Researcher: The target is the DNA polymerase beta domain protein region from Bacteria: MKTPLALPIKIPIVKLKDFCQRNEIDKLSLFGSVLREDFTPESDVDLLVEFAKGKTPGLAIVDLQDELSQMLGREVDLRTPAELSHFFRERVLSEAVIIYAKN

The starting antibody, numbered sequentially along each chain, is: VH: QVQLLESGAVLARPGTSVKISCKASGFTVTNYIMHWVKQRPGQGLEWIGGNVSPKRSPMYDPKFQGRVTITADTSTSTVFMELSSLRSEDTAVYYCARTDLSSLGYWGQGTLVTVSS VL: DIQMTQSPSSLSASVGDRVTITCKASQDIDDYLSWYQQKPEKAPKSLIYYADQLEDGVPSRFSGSGSGTDYTLTISSLQPEDFATYYCLQSEGTPPTFGGGTKVEIK

The predicted pose of the binder on its target:
Amino acid sequence: MKTPLALPIKIPIVKLKDFCQRNEIDKLSLFGSVLREDFTPESDVDLLVEFAKGKTPGLAIVDLQDELSQMLGREVDLRTPAELSHFFRERVLSEAVIIYAKN
Amino acid sequence: QVQLLESGAVLARPGTSVKISCKASGFTVTNYIMHWVKQRPGQGLEWIGGNVSPKRSPMYDPKFQGRVTITADTSTSTVFMELSSLRSEDTAVYYCARTDLSSLGYWGQGTLVTVSS
Amino acid sequence: DIQMTQSPSSLSASVGDRVTITCKASQDIDDYLSWYQQKPEKAPKSLIYYADQLEDGVPSRFSGSGSGTDYTLTISSLQPEDFATYYCLQSEGTPPTFGGGTKVEIK
Repeated sequence: MKTPLALPIKIPIVKLKDFCQRNEIDKLSLFGSVLREDFTPESDVDLLVEFAKGKTPGLAIVDLQDELSQMLGREVDLRTPAELSHFFRERVLSEAVIIYAKN
Repeated sequence: QVQLLESGAVLARPGTSVKISCKASGFTVTNYIMHWVKQRPGQGLEWIGGNVSPKRSPMYDPKFQGRVTITADTSTSTVFMELSSLRSEDTAVYYCARTDLSSLGYWGQGTLVTVSS
Repeated sequence: DIQMTQSPSSLSASVGDRVTITCKASQDIDDYLSWYQQKPEKAPKSLIYYADQLEDGVPSRFSGSGSGTDYTLTISSLQPEDFATYYCLQSEGTPPTFGGGTKVEIK
């Protein structure tokens, strides 16, 4: 998957694709402030991750978050849909910008 | 089955505005960045602008800033581009496109806008 | 703006020829370069993204290479359907900018 054009962050596409394939990720998306005008150089990057069926890593998601933070050169907040507040889950899913999807 | 269907050709007078549409099917428009690209007859491709979210202002090439407005209607899965204060050099084919794999992977068929006095 | 200089502006070639098209960026674009093919009165078609990654369904005779500021599209054995205009696009900086295009013609 590739950097969407006109985003305020750079995404190392080949490294991201390899990361997603190794960790059995079906979809990875941007959400939160990166999609808004209030995003700054100090802002965390919110990522929404959807794993292949039965492949959610449990506590190892913290290790995935750390690897993504090193890859993007900034703090990453990695969430699954289940970890989103039920009040906001549908809105986040409908507005999130996909940066990786498994074929 | 990703498809982008643009509105039909337009004949316009200088100083007026045109609004062209790009109807998407096979995906949710708010999950992707949608772009507009200009091509004058016999000329190359030129990026106009793009919009990633209803909560962010679109980004535009400075050459079009102030005359172009990109909007979307999520209920109809349609993206629009409005170009105002039309000039003869605005005669061109206008393409909508969707980002795919760090490229413009899906394109509309193009909308010819002809500006004539 | 990042300027993309594409060369040659046109070339004539025969079926079976090896064709090479170059794009040079005014600054490092970190492999954020894509290649497009456009036939008359048709929308462009994406061939290559991230400098050297082939889009699905694109024949293996197409390849991309390069890094930094210098990038190349190669067609190893030109086919009749490859006579078209080719464009590069950088997406490292905003605005994204296209090269001027290369028209590949029958000799």

Modeller: All structures here are computed, so every effect on binding is a prediction rather than a measurement.

Researcher: What does heavy V52I + light Y50S do?

Modeller: Predicted binding is stronger, and this becomes the template. In CDR-H2, valine only grazes the target, whereas isoleucine, one carbon larger, rests against target L7, P8 and L35. Light S50 gives up the tyrosine's contact with target V14. Better filling of a hydrophobic patch probably explains the gain, though the two substitutions are not separated.

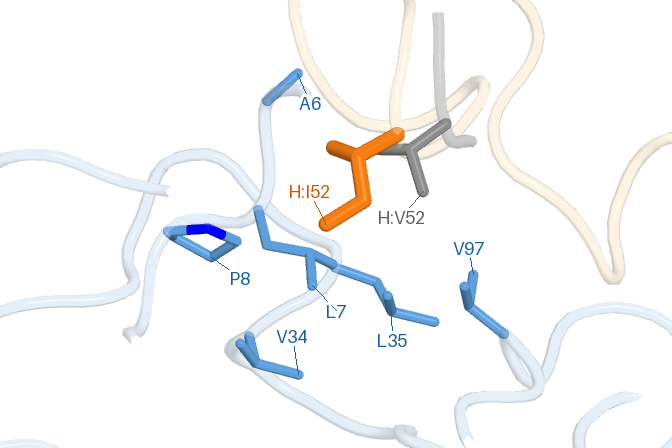
Heavy V52I near target L7, P8 and L35, with the old side chain gray, the new one orange and target residues blue. These views use one predicted model apiece and draw its polar contacts as dashes; a bond that most other predictions lack is treated as absent in the text.

Researcher: How does heavy N31R + light E92Q compare with that template?

Modeller: It ranks lower and is dropped. Heavy N31, in CDR-H1, hydrogen-bonds to the backbone of target L93, S94, A96 and I98. Arginine loses the S94 bond and, despite a new one to target S29, brings positive charge near target K27. Light Q92 also forfeits the salt bridge to target K10, so either substitution could be responsible.

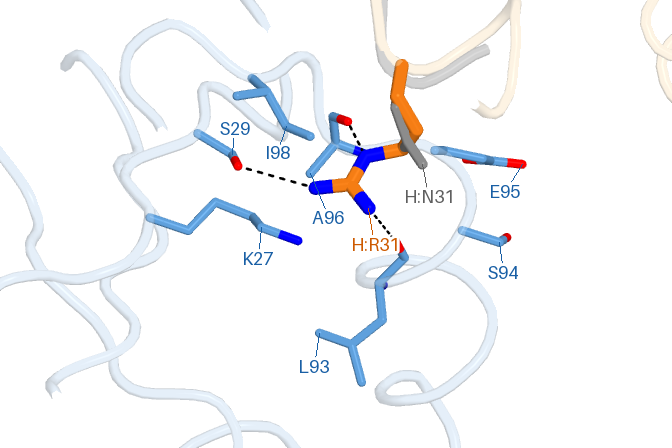
Heavy N31R with target K27, S29, L93, S94, A96 and I98.

Researcher: And heavy I52L + light G93A?

Modeller: The pair is predicted to be harmless but no help, so the template stays. Heavy L52 keeps target P8 and L35 and trades L7 for V97, while light A93 picks up target K2. The patch at heavy 52 seems to accept either isomer.

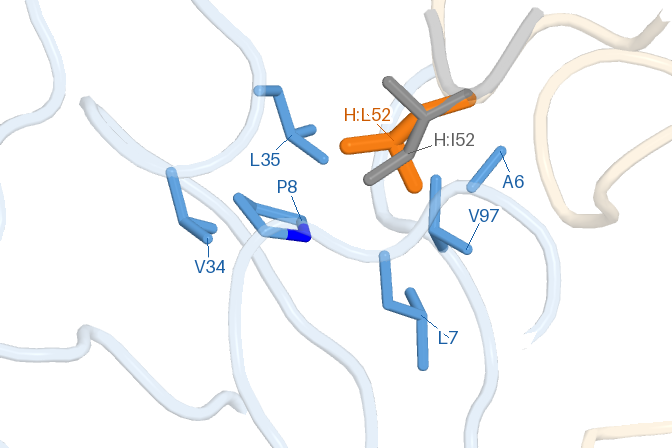
Heavy I52L among target L7, P8, L35 and V97.

Researcher: What about heavy T30D with light Y32S + D56G + E92A?

Modeller: That is far less likely to bind, by the model, which cannot place the antibody reliably. In the template, heavy T30 and light Y32 hydrogen-bond to the backbone of target S94 and I11 respectively, light D56 bonds to target N103, and light E92 pairs with target K10. Disturbing all these anchors together may be too much, but none can be singled out.

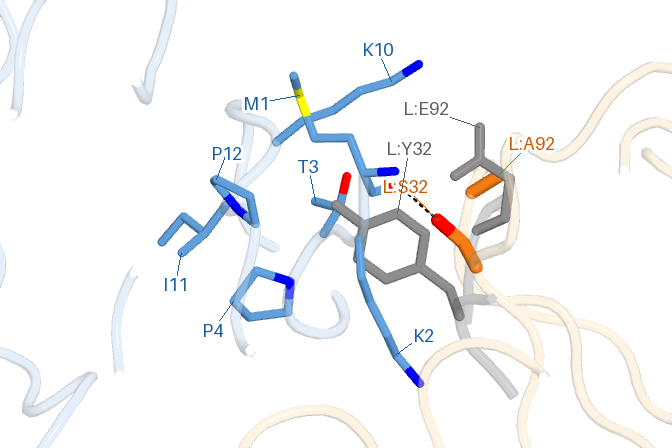
Light Y32S and E92A near target P4, K10 and I11.

Researcher: Next is heavy N31V + S57R + S103E with light S91Y.

Modeller: Predicted binding is much weaker, again without a trustworthy arrangement. Valine has no amide to reproduce the side-chain hydrogen bonding of heavy N31, and arginine replaces heavy S57, which bonds to target E37. Heavy 103 and light 91 lie by target L5, where charge or bulk might fit poorly. These remain conjectures.

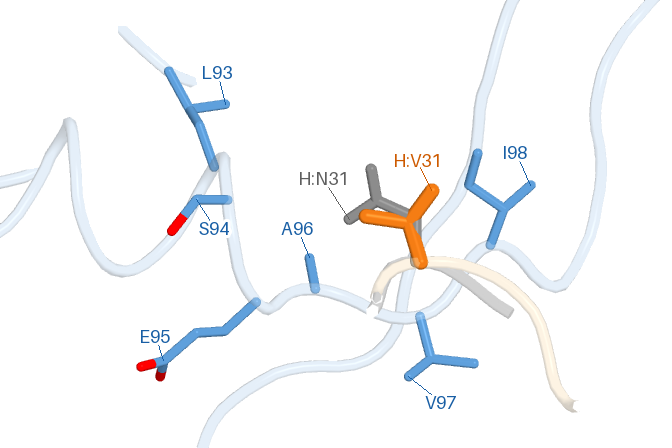
Heavy N31V beside target residues L93 through I98.

Researcher: What does heavy T99L do alone?

Modeller: The modelled interface improves, and the substitution joins the template. Threonine in CDR-H3 hardly reaches target L5, while leucine sits against it. Light Y32 and Y49 lose contact with target P4 and I13, but the added hydrophobic burial apparently outweighs that.

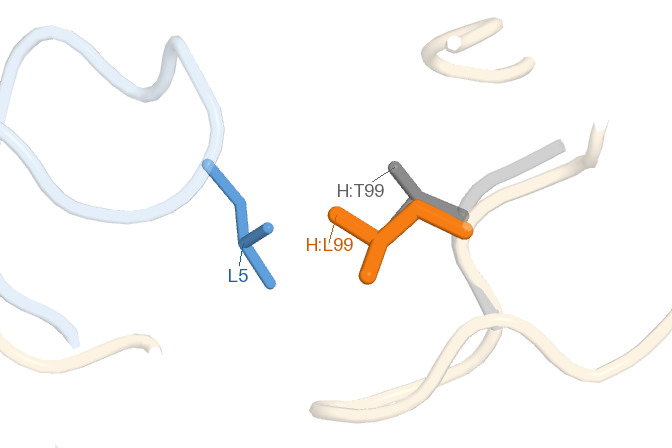
Heavy T99L next to target L5.

Researcher: And heavy K55W?

Modeller: It is predicted to be harmful and is not kept. This CDR-H2 lysine lies along target R36 and forms a salt bridge with target E95. Tryptophan touches both without the charge pairing, and heavy I52 comes away from target L7 and L35. The large ring may unsettle the loop.

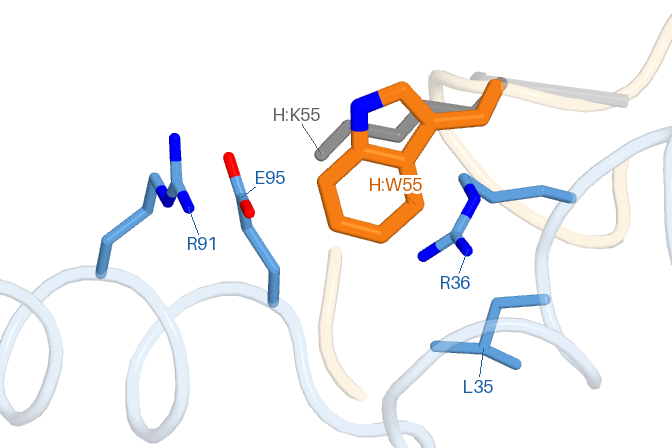
Heavy K55W with target L35, R36, R91 and E95.

Researcher: How does tryptophan fare nearby, as heavy S53W?

Modeller: This ranks lower than the template. Serine touches target L35 and hydrogen-bonds to its backbone, whereas tryptophan finds no lasting contact. Heavy I33 and I52 also lose target V97 and L7, suggesting that the position needs something small.

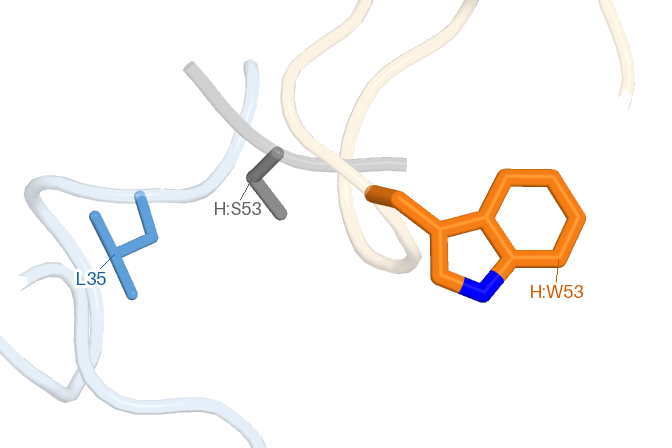
Heavy S53W beside target L35.

Researcher: What happens with heavy N31I?

Modeller: The modelled interface deteriorates sharply, leaving no dependable placement. This step isolates the position. Isoleucine is branched and nonpolar, so it presumably cannot satisfy the target backbone around L93, S94 and A96. That fits the earlier designs, in which polar arginine keeps some of those bonds and the valine variant has no reliable placement.

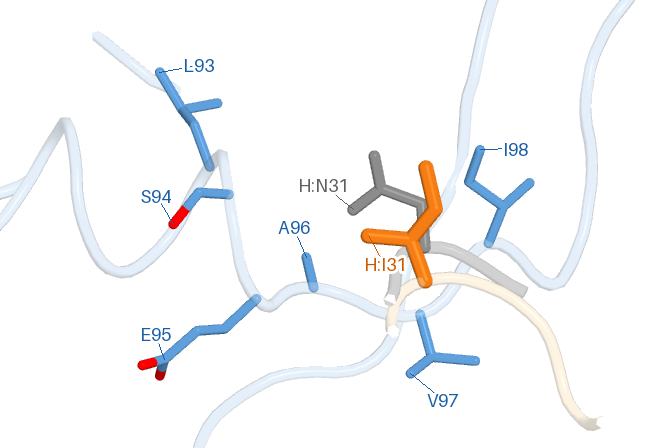
Heavy N31I beside target residues L93 through I98.

Researcher: What of heavy K55F with light S91F + E92D + P96F?

Modeller: Predicted binding is much stronger, and all four enter the template. Heavy F55 lies against target R36 and E95, so the lysine's salt bridge is dispensable here. In CDR-L3, light F91 contacts target L5 and adds a main-chain hydrogen bond to it. Light D92 pairs with target K2 in place of K10 and bonds to the backbone of target T3, while light F96 moves from target L5 to A6. A firmer hold on the target's N-terminal segment is a plausible cause, but the credit belongs to the set.

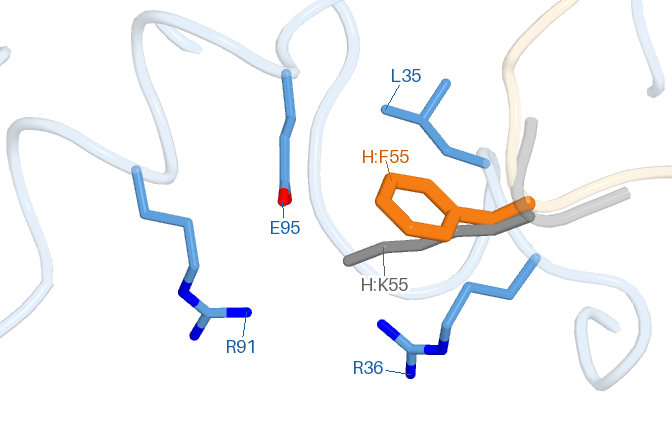
Heavy K55F with target L35, R36, R91 and E95.

Researcher: Then heavy R56P?

Modeller: By the model it is much less likely to bind. Arginine stretches along target L35, R36 and E37 and hydrogen-bonds to the R36 backbone, while proline only brushes L35. Heavy S53 and S57 also lose backbone bonds to the target, so proline probably distorts CDR-H2 as well as removing a long side chain.

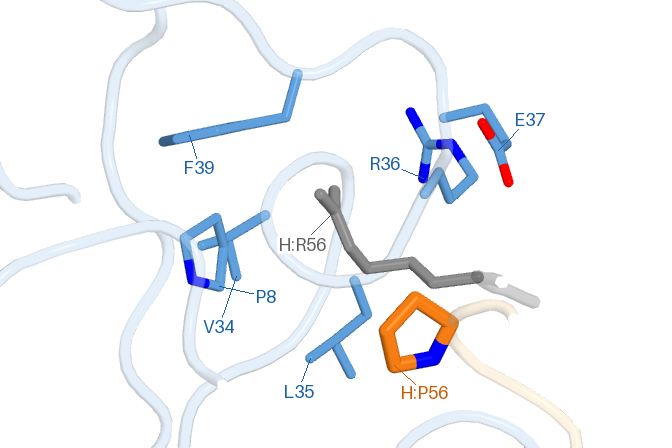
Heavy R56P near target L35, R36 and E37.

Researcher: How about heavy L99Q with light S50Y + D52T + F91T?

Modeller: Predicted binding is weaker, so the template is unchanged. Heavy Q99 still touches target L5 and adds a bond to its backbone. Light T91 keeps its main-chain bond but loses the ring's contact with that leucine. Light Y50 reaches target I13 and V14, and light 52 has no stable contact either way. More polar surroundings for target L5 may be the cost.

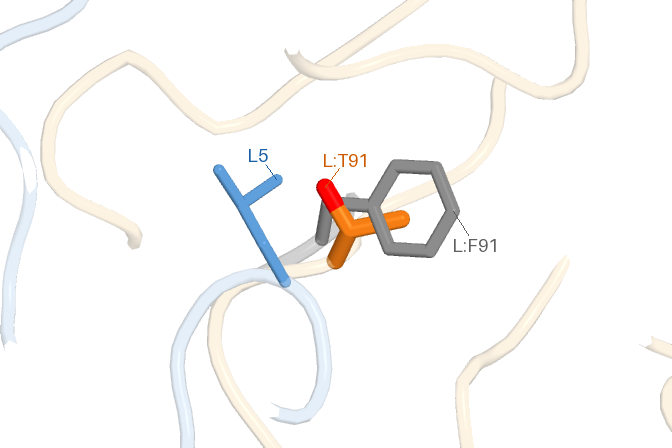
Light F91T next to target L5.

Researcher: And heavy I52V + F55Y + L99A with light F91S?

Modeller: It ranks far lower. Heavy V52 lets go of target L7, P8 and L35, heavy A99 scarcely meets target L5, and light S91 shifts from L5 to target P4. Heavy Y55 gains a hydrogen bond to target E95, but shrinking three hydrophobic side chains likely costs more.

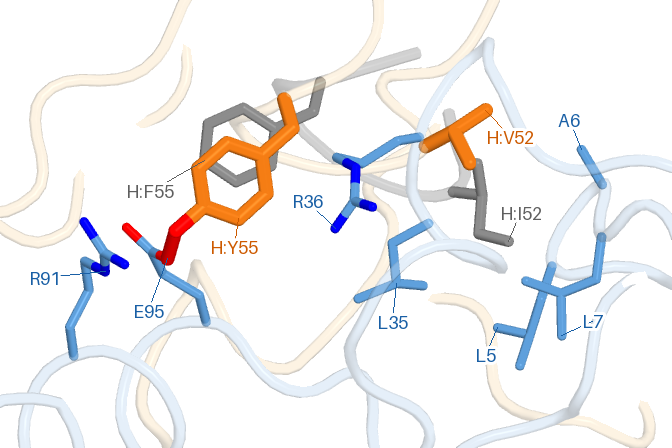
Heavy F55Y and I52V with target L5, L7, L35, R36 and E95.

Researcher: What about heavy Y32H + F55Y with light S50Y + F91T?

Modeller: The combination is predicted to be very harmful. Heavy H32 still touches target I98, heavy Y55 bonds to target E95, and light Y50 meets target I13 and V14. However, light T91 loses side-chain contact with target L5, and light T94 releases target M1 and T3. The N-terminal hold looks looser, though the contacts do not fully explain so large a drop.

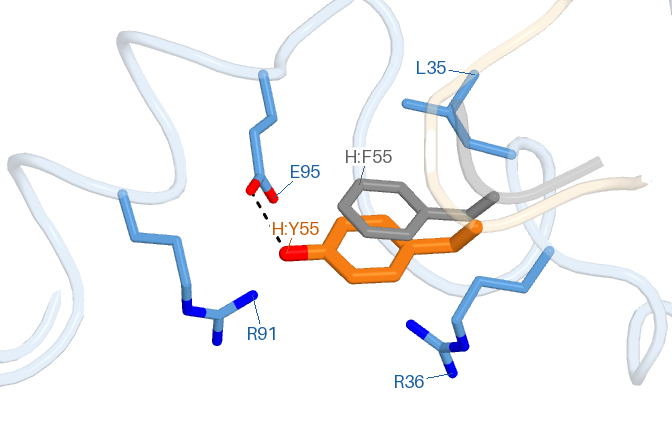
Heavy F55Y with target L35, R36, R91 and E95.

Researcher: What does light Y32R do?

Modeller: The modelled interface deteriorates greatly. This CDR-L1 tyrosine lies against target P4, L5 and K10 and hydrogen-bonds to the backbone of target I11. Arginine loses L5 and the bond, and sets its positive charge beside K10. Lost contacts and repulsion probably both contribute, even though light D92 now pairs with that lysine.

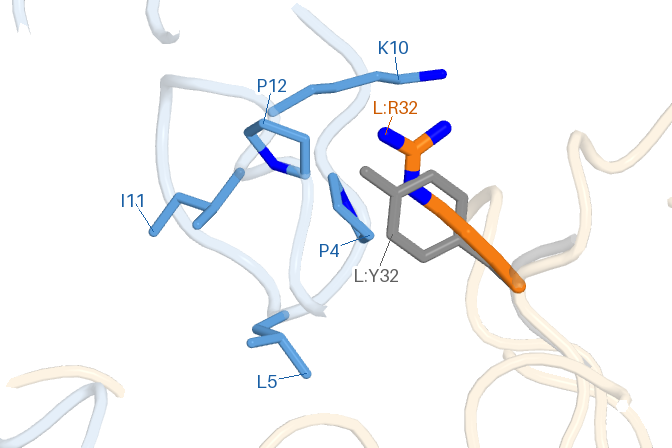
Light Y32R near target P4, L5, K10 and I11.

Researcher: Which design is best overall?

Modeller: It carries heavy V52I + K55F + T99L and light Y50S + S91F + E92D + P96F. Its predicted binding is far stronger than at the start, and the interface is modelled with confidence: VH: QVQLLESGAVLARPGTSVKISCKASGFTVTNYIMHWVKQRPGQGLEWIGGNISPFRSPMYDPKFQGRVTITADTSTSTVFMELSSLRSEDTAVYYCARLDLSSLGYWGQGTLVTVSS VL: DIQMTQSPSSLSASVGDRVTITCKASQDIDDYLSWYQQKPEKAPKSLIYSADQLEDGVPSRFSGSGSGTDYTLTISSLQPEDFATYYCLQFDGTPFTFGGGTKVEIK

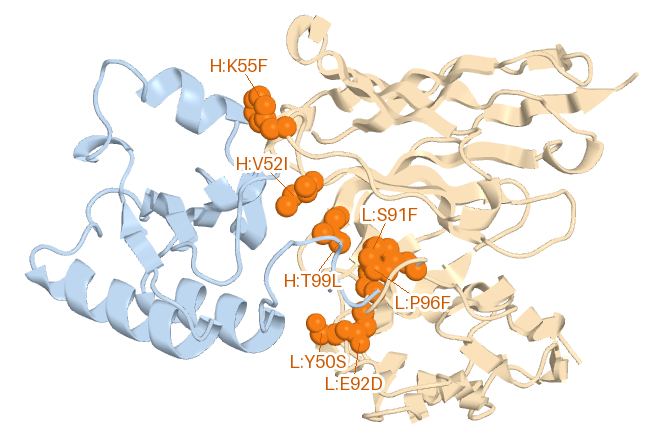
The final complex, with the target pale blue, the antibody pale orange and side chains that differ from the start as orange spheres.

Researcher: What does this target want from a binder?

Modeller: The predictions favor hydrophobic cover for its N-terminal segment, with leucine at heavy 99 against target L5 and isoleucine or leucine at heavy 52 by target P8 and L35. Light F91, D92 and F96, supported only as a group with heavy F55, hold target K2 through A6.

They also favor keeping the residues that hydrogen-bond to the target's backbone: asparagine at heavy 31 for L93, S94 and A96, small serine at heavy 53 for L35, arginine at heavy 56 for R36, and tyrosine at light 32 for I11.

They disfavor branched nonpolar residues at heavy 31, tryptophan at heavy 53 or 55, proline at heavy 56, positive charge beside target K10, and combinations that shrink the hydrophobic side chains around target L5.